# Nanobody mutants against a Flavobacterium DUF2383 domain-containing protein

Target, a DUF2383 domain-containing protein from Flavobacterium: MNIKKSVDVLNNLIASHKDRVIAYQNAKKGFNENDLVQLFNEFEKTSNLFNEDLIFELNKINGATKENTKNHNFIDKIWGNLKMNILIKDKEEILNRLEYSEFEILKVYKNSLTNNTDFIPKKLNQILQQQQILLTNQHDKIKDLGDSMIAKSSMSF

Starting nanobody: QVQLQESGGGSVQAGGSLTLSCAASGYTDGIIVMGWFRQAPGKENEGVAAILARDGRTTYADSVKGRFTISRDNAKDTVYLRMNSLKPEDTAIYYCASVVRFREDGTLSQYWGQGTQVTVSS

Predicted complex (target, then binder):
């Protein structure tokens, strides 16, 4: 195990999930459909549960949190405009920004699993693989919802 | 950047058929949807048909349902609009349009062709 690389992977993913919780909390403000709000609550809960596991693994290796390091750039890309543009209540744009957030988080998992397989503990690798599978399913749901709604809206009659 | 080129317009008698084509080039991997709009003289643009790149689902304006069919090739770079049972009110400039998602920053952009004339005589 490389402790430095394991701490870096864990902190990056923990920060990504903190940002994901905020993303879905904000997205709910733009929807009144009960089933969509419940889906967003599920995804928020998923990130909180995943972070419990990741924080537990970080503590096992006596890793110090680097909480002053923000998740690199993807929150600024995704939610900066949403905050600044309170008038963007377009469900399609919110779903598109959520899809992009999901795509970016999955890249973080892919890079962590591809680039650090021999350097992180086998238990952590297994946890990340299991988390990646569920996140891929959740990404596919958001992408389908967003693409379908975008198609109707841009070709709207 | 995406470029769209329409073809297949022309003049037909009422009851006739035409097929329009739209070829996409450039960054076609980001295409979410392709479709057709039309503008008749003195009227606003209206959507005609659309096809979703993800799974091929289609949407039609009520005025063309059962008469028009949108389809795409397997490479998803060309979209067709088969127009049957044409009516004089189908006379318009038909525009191909697309919505594209860019993976670098997640932004959406709309692209339009130059249009092709369809004229249906009584």
């Amino acid at each position: 195990m490389n402790i430095k690389k394991s701490v870096d992977v864990l902190n990056n993913l923990i920060a990504s999930h903190k940002d994901r919780v905020i993303a879905y909390q904000n997205a709910k403000k733009g929807f009144n459909e009960n089933d969509l709000v419940q889906l967003f609550n599920e995804f928020e809960k998923t990130s909180n549960l995943f972070n419990e596991d990741l924080i537990f693994e970080l503590n096992k290796i006596n890793g110090a949190t680097k909480e002053n390091t923000k998740n690199h750039n993807f929150i600024d890309k995704i939610w900066g405009n949403l905050k600044m543009n309170i008038l963007i209540k377009d469900k399609e744009e919110i779903l598109n920004r959520l899809e992009y957030s999901e795509f970016e988080i999955l890249k973080v998992y892919k890079n962590s699993l591809t680039n650090n397989t021999d350097f992180i503990p086998k238990k952590l690798n297994q946890i990340l693989q299991q988390q990646q599978i569920l996140l891929t399913n959740q990404h596919d749901k958001i992408k389908d919802l967003g693409d379908s709604m975008i198609a109707k809206s841009s070709m709207s009659f | 950047q995406v470029q769209l080129q329409e073809s297949g317009g022309g003049s037909v008698q009422a009851g006739g058929s035409l097929t329009l084509s739209c070829a996409a080039s450039g960054y076609t991997d980001g295409i979410i949807v392709m479709g057709w709009f039309r503008q008749a003289p003195g009227k606003e643009n209206e959507g005609v048909a659309a096809i979703l790149a993800r799974d091929g689902r289609t949407t039609y304006a009520d005025s063309v349902k059962g008469r028009f069919t949108i389809s795409r090739d397997n490479a998803k770079d060309t979209v067709y609009l088969r127009m049957n049972s044409l009516k004089p009110e189908d006379t318009a400039i038909y525009y191909c349009a697309s919505v594209v998602r860019f993976r670098e920053d997640g932004t959406l952009s709309q692209y339009w062709g130059q249009g092709t004339q369809v004229t249906v005589s009584s």

All structures and outcomes described here were computed, and none was measured in an experiment.

## CDR3 and the neighboring loops

R103M, in the binder's CDR3, ranked worse than the starting nanobody, which served as the first reference. The arginine had formed a salt bridge with target E99 and lain against target F103. Methionine offered a long nonpolar chain but nothing to pair with a carboxylate, which may have been why the mutant could not be placed reliably on the target.

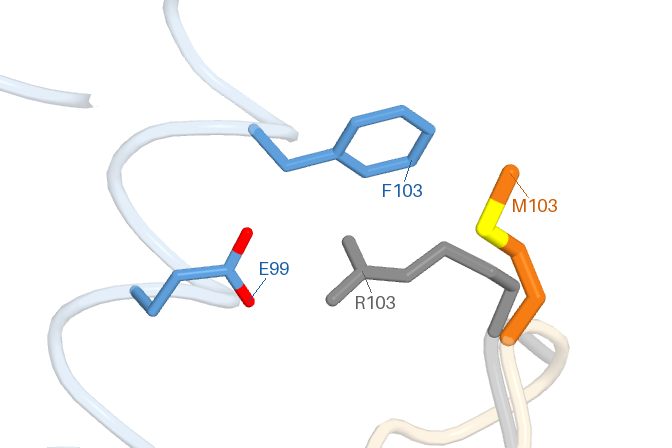
R103M beside target E99 and F103, with the old side chain in gray, the new one in orange and target residues in blue. Only one of the repeated predictions is pictured each time, with dashes for its possible hydrogen bonds; the text counts only contacts that most of the models share.

The CDR3 triple mutant E104P/D105Y/G106V ranked about level with the reference and was not kept. Binder position 104 lost a backbone hydrogen bond to target Y100, and neither P104 nor Y105 found a lasting partner. V106 exchanged the glycine's backbone hydrogen bond to target N96 for packing against target R97 and Y100, while binder I32 reached target I150. The new packing may have offset the lost bonds.

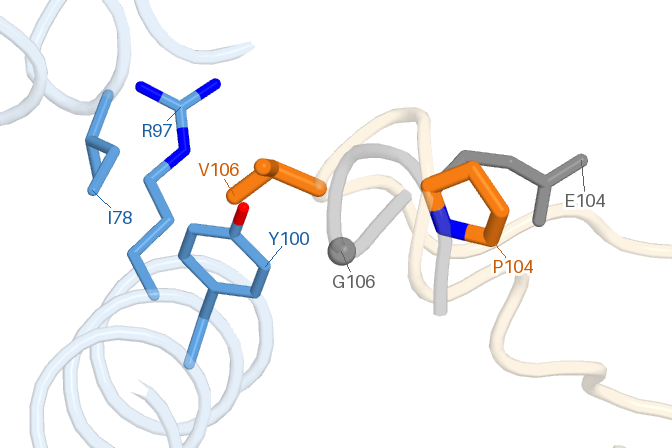
G106V and E104P with target I78, R97 and Y100.

R103I was predicted to weaken binding, and no dependable complex emerged. Like methionine, isoleucine could not replace the salt bridge to target E99, suggesting that hydrophobic bulk beside target F103 was not enough by itself.

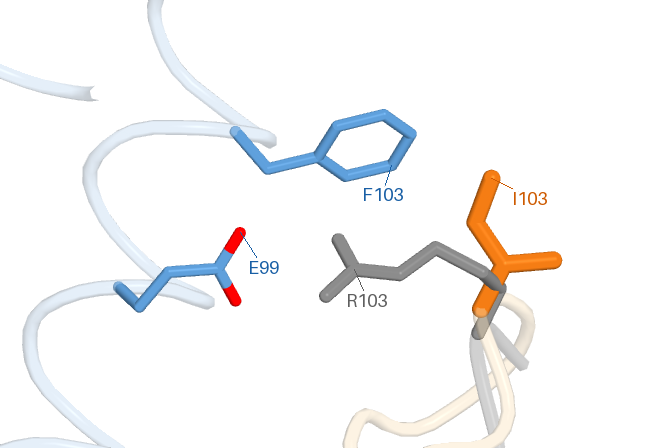
R103I with target E99 and F103.

The calculation disfavored L52G/R54Y/R103Q. In CDR2, glycine removed the side chain that had rested on target D147, and tyrosine removed the charge that had paired with target D144. Glutamine likewise gave up the CDR3 salt bridge to target E99. Losing two positive charges against an acidic surface was a plausible cause, but the mutant's placement was uncertain and the three effects could not be separated.

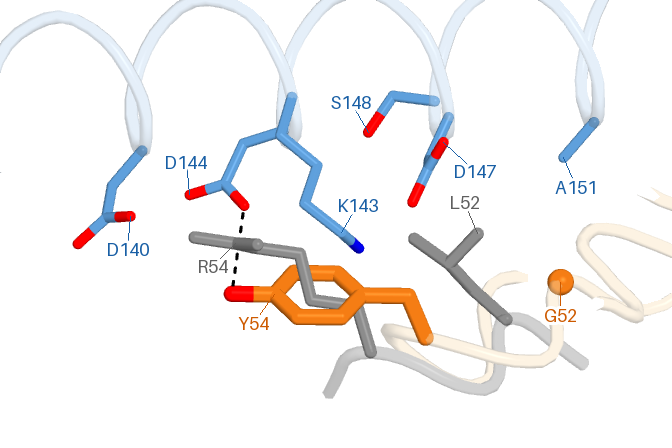
R54Y and L52G near target D144, D147 and their neighbors.

I32N/R101E/D105V was predicted to bind worse. Binder R101 had bridged target E99 and D147 and hydrogen-bonded to target N96, so a glutamate there would probably have been repelled by both acids. In CDR1, I32 had also packed against target D147, whereas binder D105 had only grazed target Y100. No trustworthy model was available to show which loss mattered most.

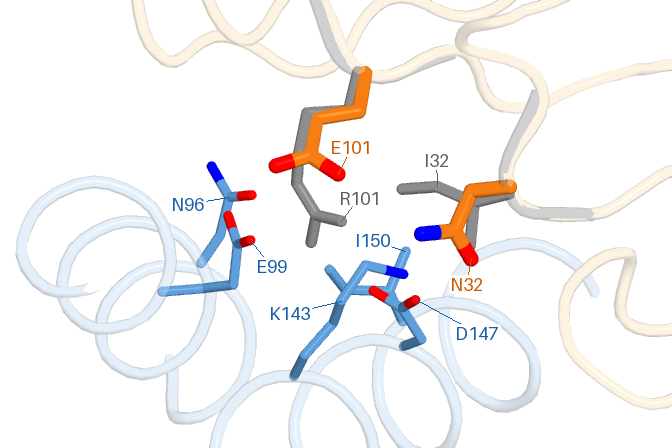
R101E and I32N laid onto the reference pose, with target N96, E99 and D147.

R101A/G106R ranked worse and had no well-defined binding mode. Alanine stripped away the side chain that had engaged target N96, E99 and D147. The arginine introduced at binder position 106, where glycine had made a backbone hydrogen bond to target N96, preserved the loop's net charge but evidently did not compensate.

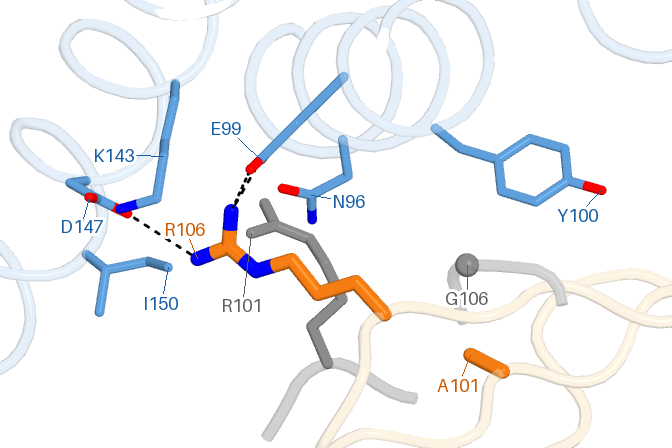
G106R and R101A with target N96, E99, Y100 and D147.

I32L/R103F/E104K was predicted to be damaging. It reshaped the CDR1 side chain on target D147, removed the salt bridge to target E99, and reversed the charge of a residue that had made a backbone hydrogen bond to target Y100. The complex was too uncertain to interpret, and the phenylalanine could not be judged apart from its companions.

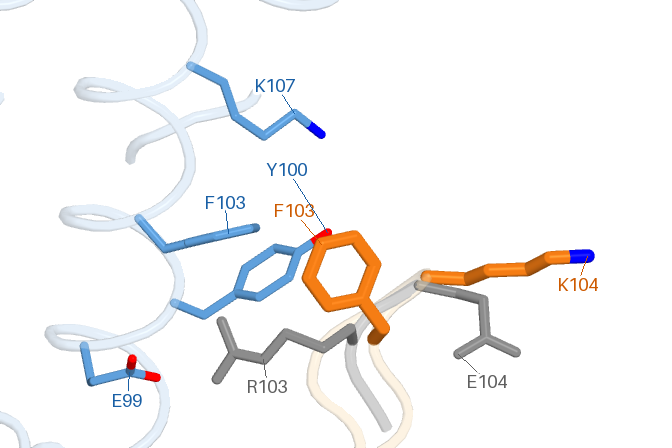
Binder mutations R103F and E104K with target E99, Y100, F103 and K107.

## CDR2 and the target's C-terminal end

L52I/T59A ranked better and became the reference. L52 had leaned on target D147, whereas the β-branched isoleucine settled against the small target residues S148 and A151. A59 packed against target F157, which the threonine had only brushed. A closer nonpolar fit was the likely benefit, although neither mutation was tested alone.

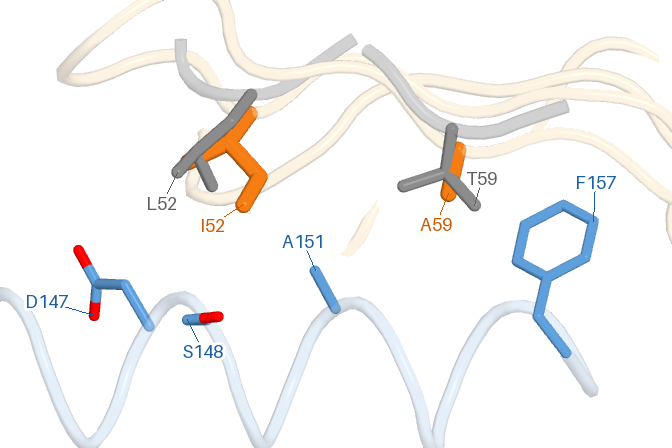
L52I and T59A with target D147, S148, A151 and F157.

## CDR3 against the target helices

On this background, G106S ranked far worse and could not be positioned with confidence. The glycine had made backbone hydrogen bonds to target N96 and R97. Serine could in principle have made them too, so the contacts did not explain so large a drop.

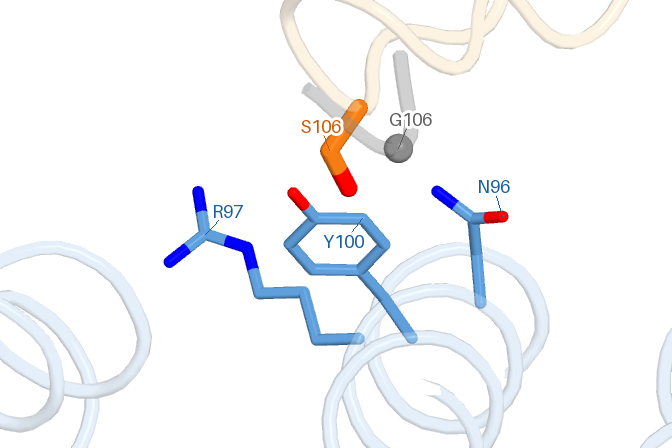
G106S with target N96, R97 and Y100.

L108F was predicted to weaken binding greatly. The CDR3 leucine had nestled among target I88, N96 and I150. A wider, rigid ring may not have fitted that space, though the calculation gave no reliable structure in which to check this.

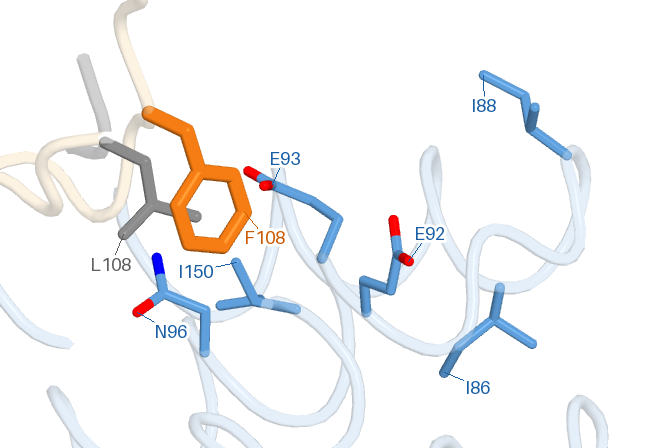
L108F among target I88, N96, I150 and nearby residues.

I32W/G106Y/Q110L was strongly disfavored by the calculation. It put large rings at binder position 32, which had packed on target D147, and at 106, which had made backbone hydrogen bonds to target N96 and R97. Binder Q110 had scarcely reached target S154. With the binding mode unresolved, no single mutation could be blamed.

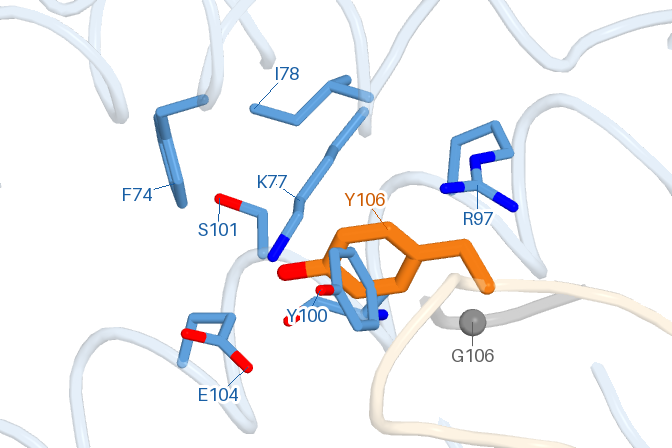
G106Y laid onto the reference pose, with target K77, I78, R97, Y100 and E104.

R103Y was predicted to bind far better and was carried forward with L52I/T59A. In place of the salt bridge, the tyrosine hydrogen-bonded to target E99 and K143 and packed against target E99 and F103. Elsewhere, binder R54 gained packing on target K143, and binder R101 lost its salt bridge to target E99. Tyrosine seemed to suit this mixed patch, offering a ring to the aromatic neighbor and a hydroxyl to the charged ones.

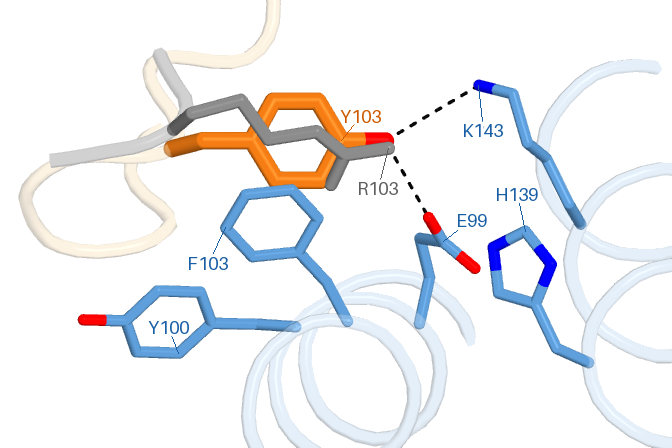
R103Y with target E99, Y100, F103 and K143.

Y103K ranked far worse than the new reference, with no credible placement on the target. Lysine restored a positive charge but discarded the ring and hydroxyl that had engaged target E99, F103 and K143. Charge alone thus appeared insufficient. Arginine and tyrosine both combine a flat group with a hydrogen-bond donor, which may have been what the site favored.

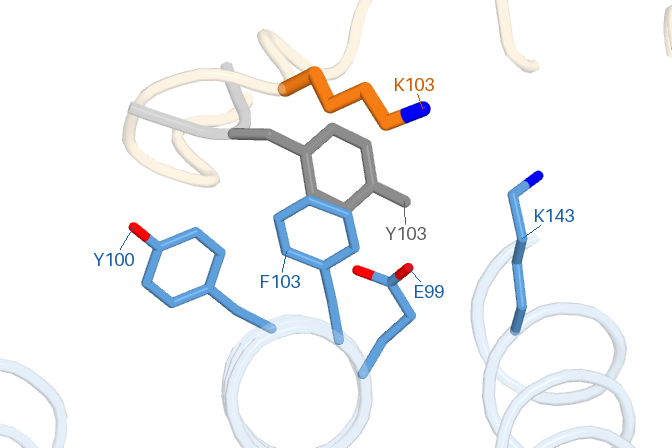
Y103K with target E99, Y100, F103 and K143.

G106K was predicted to be severely damaging. In this reference, the glycine had made a backbone hydrogen bond to target N96. A lysine would have brought positive charge near target K77 and R97, but repulsion remained a guess because the mutant's pose was uncertain, and it could not account for the serine result.

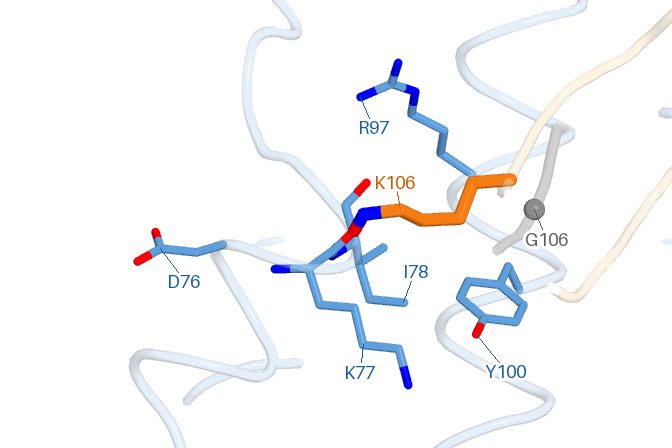
G106K with target D76, K77, I78, R97 and Y100.

## Contacts across the three CDRs

A50W/A59N/G106Y was favored by the calculation and became the reference, retaining I52 and Y103. In CDR2, W50 kept the alanine's contacts with target M155 and F157 and added A151, while N59 stayed against target F157. Y106 gave up the backbone hydrogen bond to target N96, but packed against target K77, I78, Y100 and E104 and hydrogen-bonded to that glutamate.

The surroundings adjusted too: binder I52 reached target D147 and binder R57 bonded to the backbone of target D144, while binder Y103 and E104 lost their hydrogen bonds to target K143 and Y100, respectively. Broader aromatic packing plausibly outweighed those losses. G106Y had also been part of a strongly disfavored mutant, however, so the gain could be credited only to the combination.

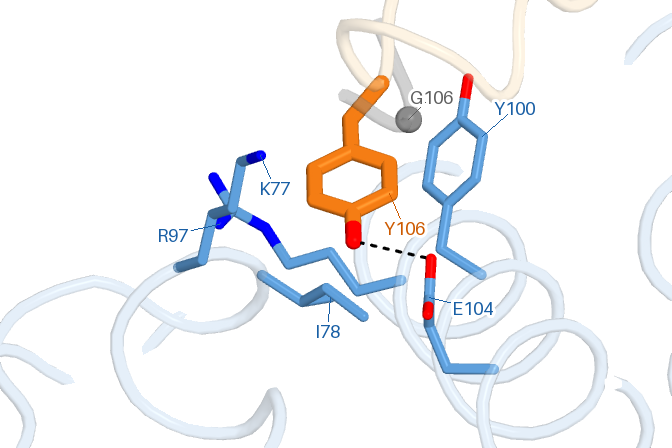
G106Y with target K77, I78, R97, Y100 and E104.

I32E/M34F/R101T was predicted to bind far worse, and its orientation on the target was unclear. Binder I32 had packed on target D147 and I150, and binder R101 had paired with D147 while touching target N96, E99 and Y100. The mutant therefore put an acid beside D147 and removed that aspartate's positive partner, a likely electrostatic penalty. Binder M34 had made only marginal contact with target M155.

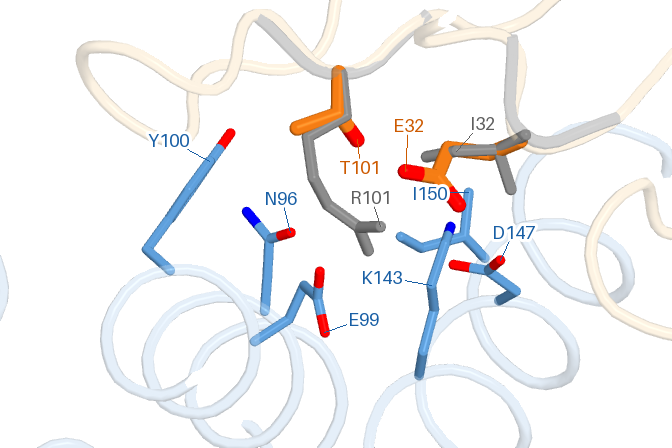
R101T and I32E laid onto the reference pose, with target N96, E99, D147 and I150.

I32V/V33I/V99P ranked far worse. All three positions kept their target partners: V32 on D147 and I150, I33 on A151 and M155, and P99 on I150. In CDR2, I52 and N59 lost their packing on target D147 and F157, while R54 gained a hydrogen bond to the target backbone at D140 and R57 traded its own backbone bond for contacts with target D144 and S148. These shifts did not readily explain the size of the drop, though proline may have strained the base of CDR3.

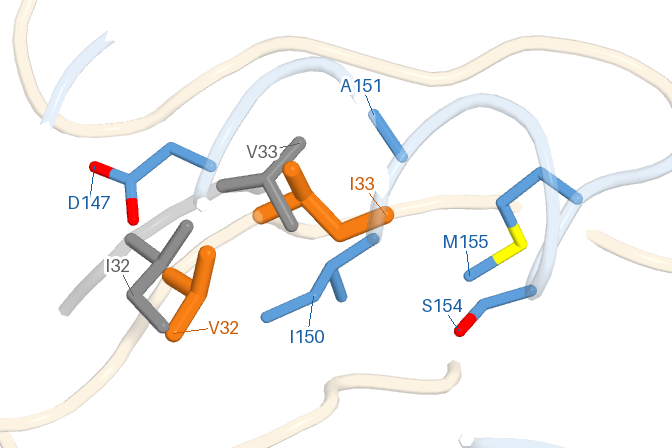
V33I and I32V with target D147, I150, A151 and M155.

R57T was predicted to be tolerated, ranking about the same, and the reference was retained. The shorter threonine lost the hydrogen bond to the backbone of target D144 and made no persistent contact, while binder W50 picked up target K152. The arginine's bond therefore seemed dispensable in this setting.

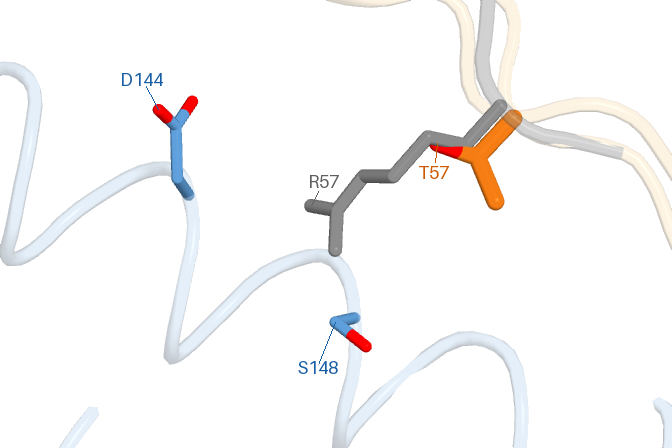
R57T with target D144 and S148.

## The interface as a whole

The best design carried A50W/L52I/T59N/R103Y/G106Y relative to the starting nanobody. It ranked far better than the start, and its interface was predicted with confidence.

Final nanobody: QVQLQESGGGSVQAGGSLTLSCAASGYTDGIIVMGWFRQAPGKENEGVAWIIARDGRTNYADSVKGRFTISRDNAKDTVYLRMNSLKPEDTAIYYCASVVRFYEDYTLSQYWGQGTQVTVSS

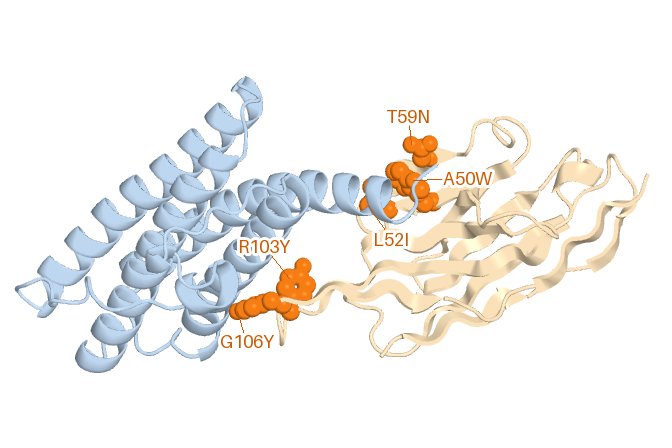
The final complex, with the target in pale blue, the binder in pale orange and side chains that differ from the start as orange spheres.

The predictions favored a binder that combined aromatic packing with well-placed polar groups. The clearest single preference was tyrosine at binder position 103, lying on target Y100 and F103 and hydrogen-bonding to target E99. Binder R101 paired with target D147, and binder R54 with target D140 and D144. Every mutant that replaced either arginine ranked lower, although each also carried other mutations.

Toward the target's C-terminus, the calculation favored nonpolar cover for I150, A151, M155 and F157, supplied mainly by binder I32, V33, F37, W50, I52, V99 and L108. W50 and Y106, the latter reaching target K77, I78, Y100 and E104, were supported only as a set with N59. Binder position 57 appeared more permissive.

The single substitutions to avoid, according to the predictions, were methionine, isoleucine or lysine at binder position 103, serine or lysine at 106, and phenylalanine at 108. Combined mutants also argued against acids at binder positions 32 and 101, facing target D147, and against reshaping positions 32, 33 and 99 as in I32V/V33I/V99P.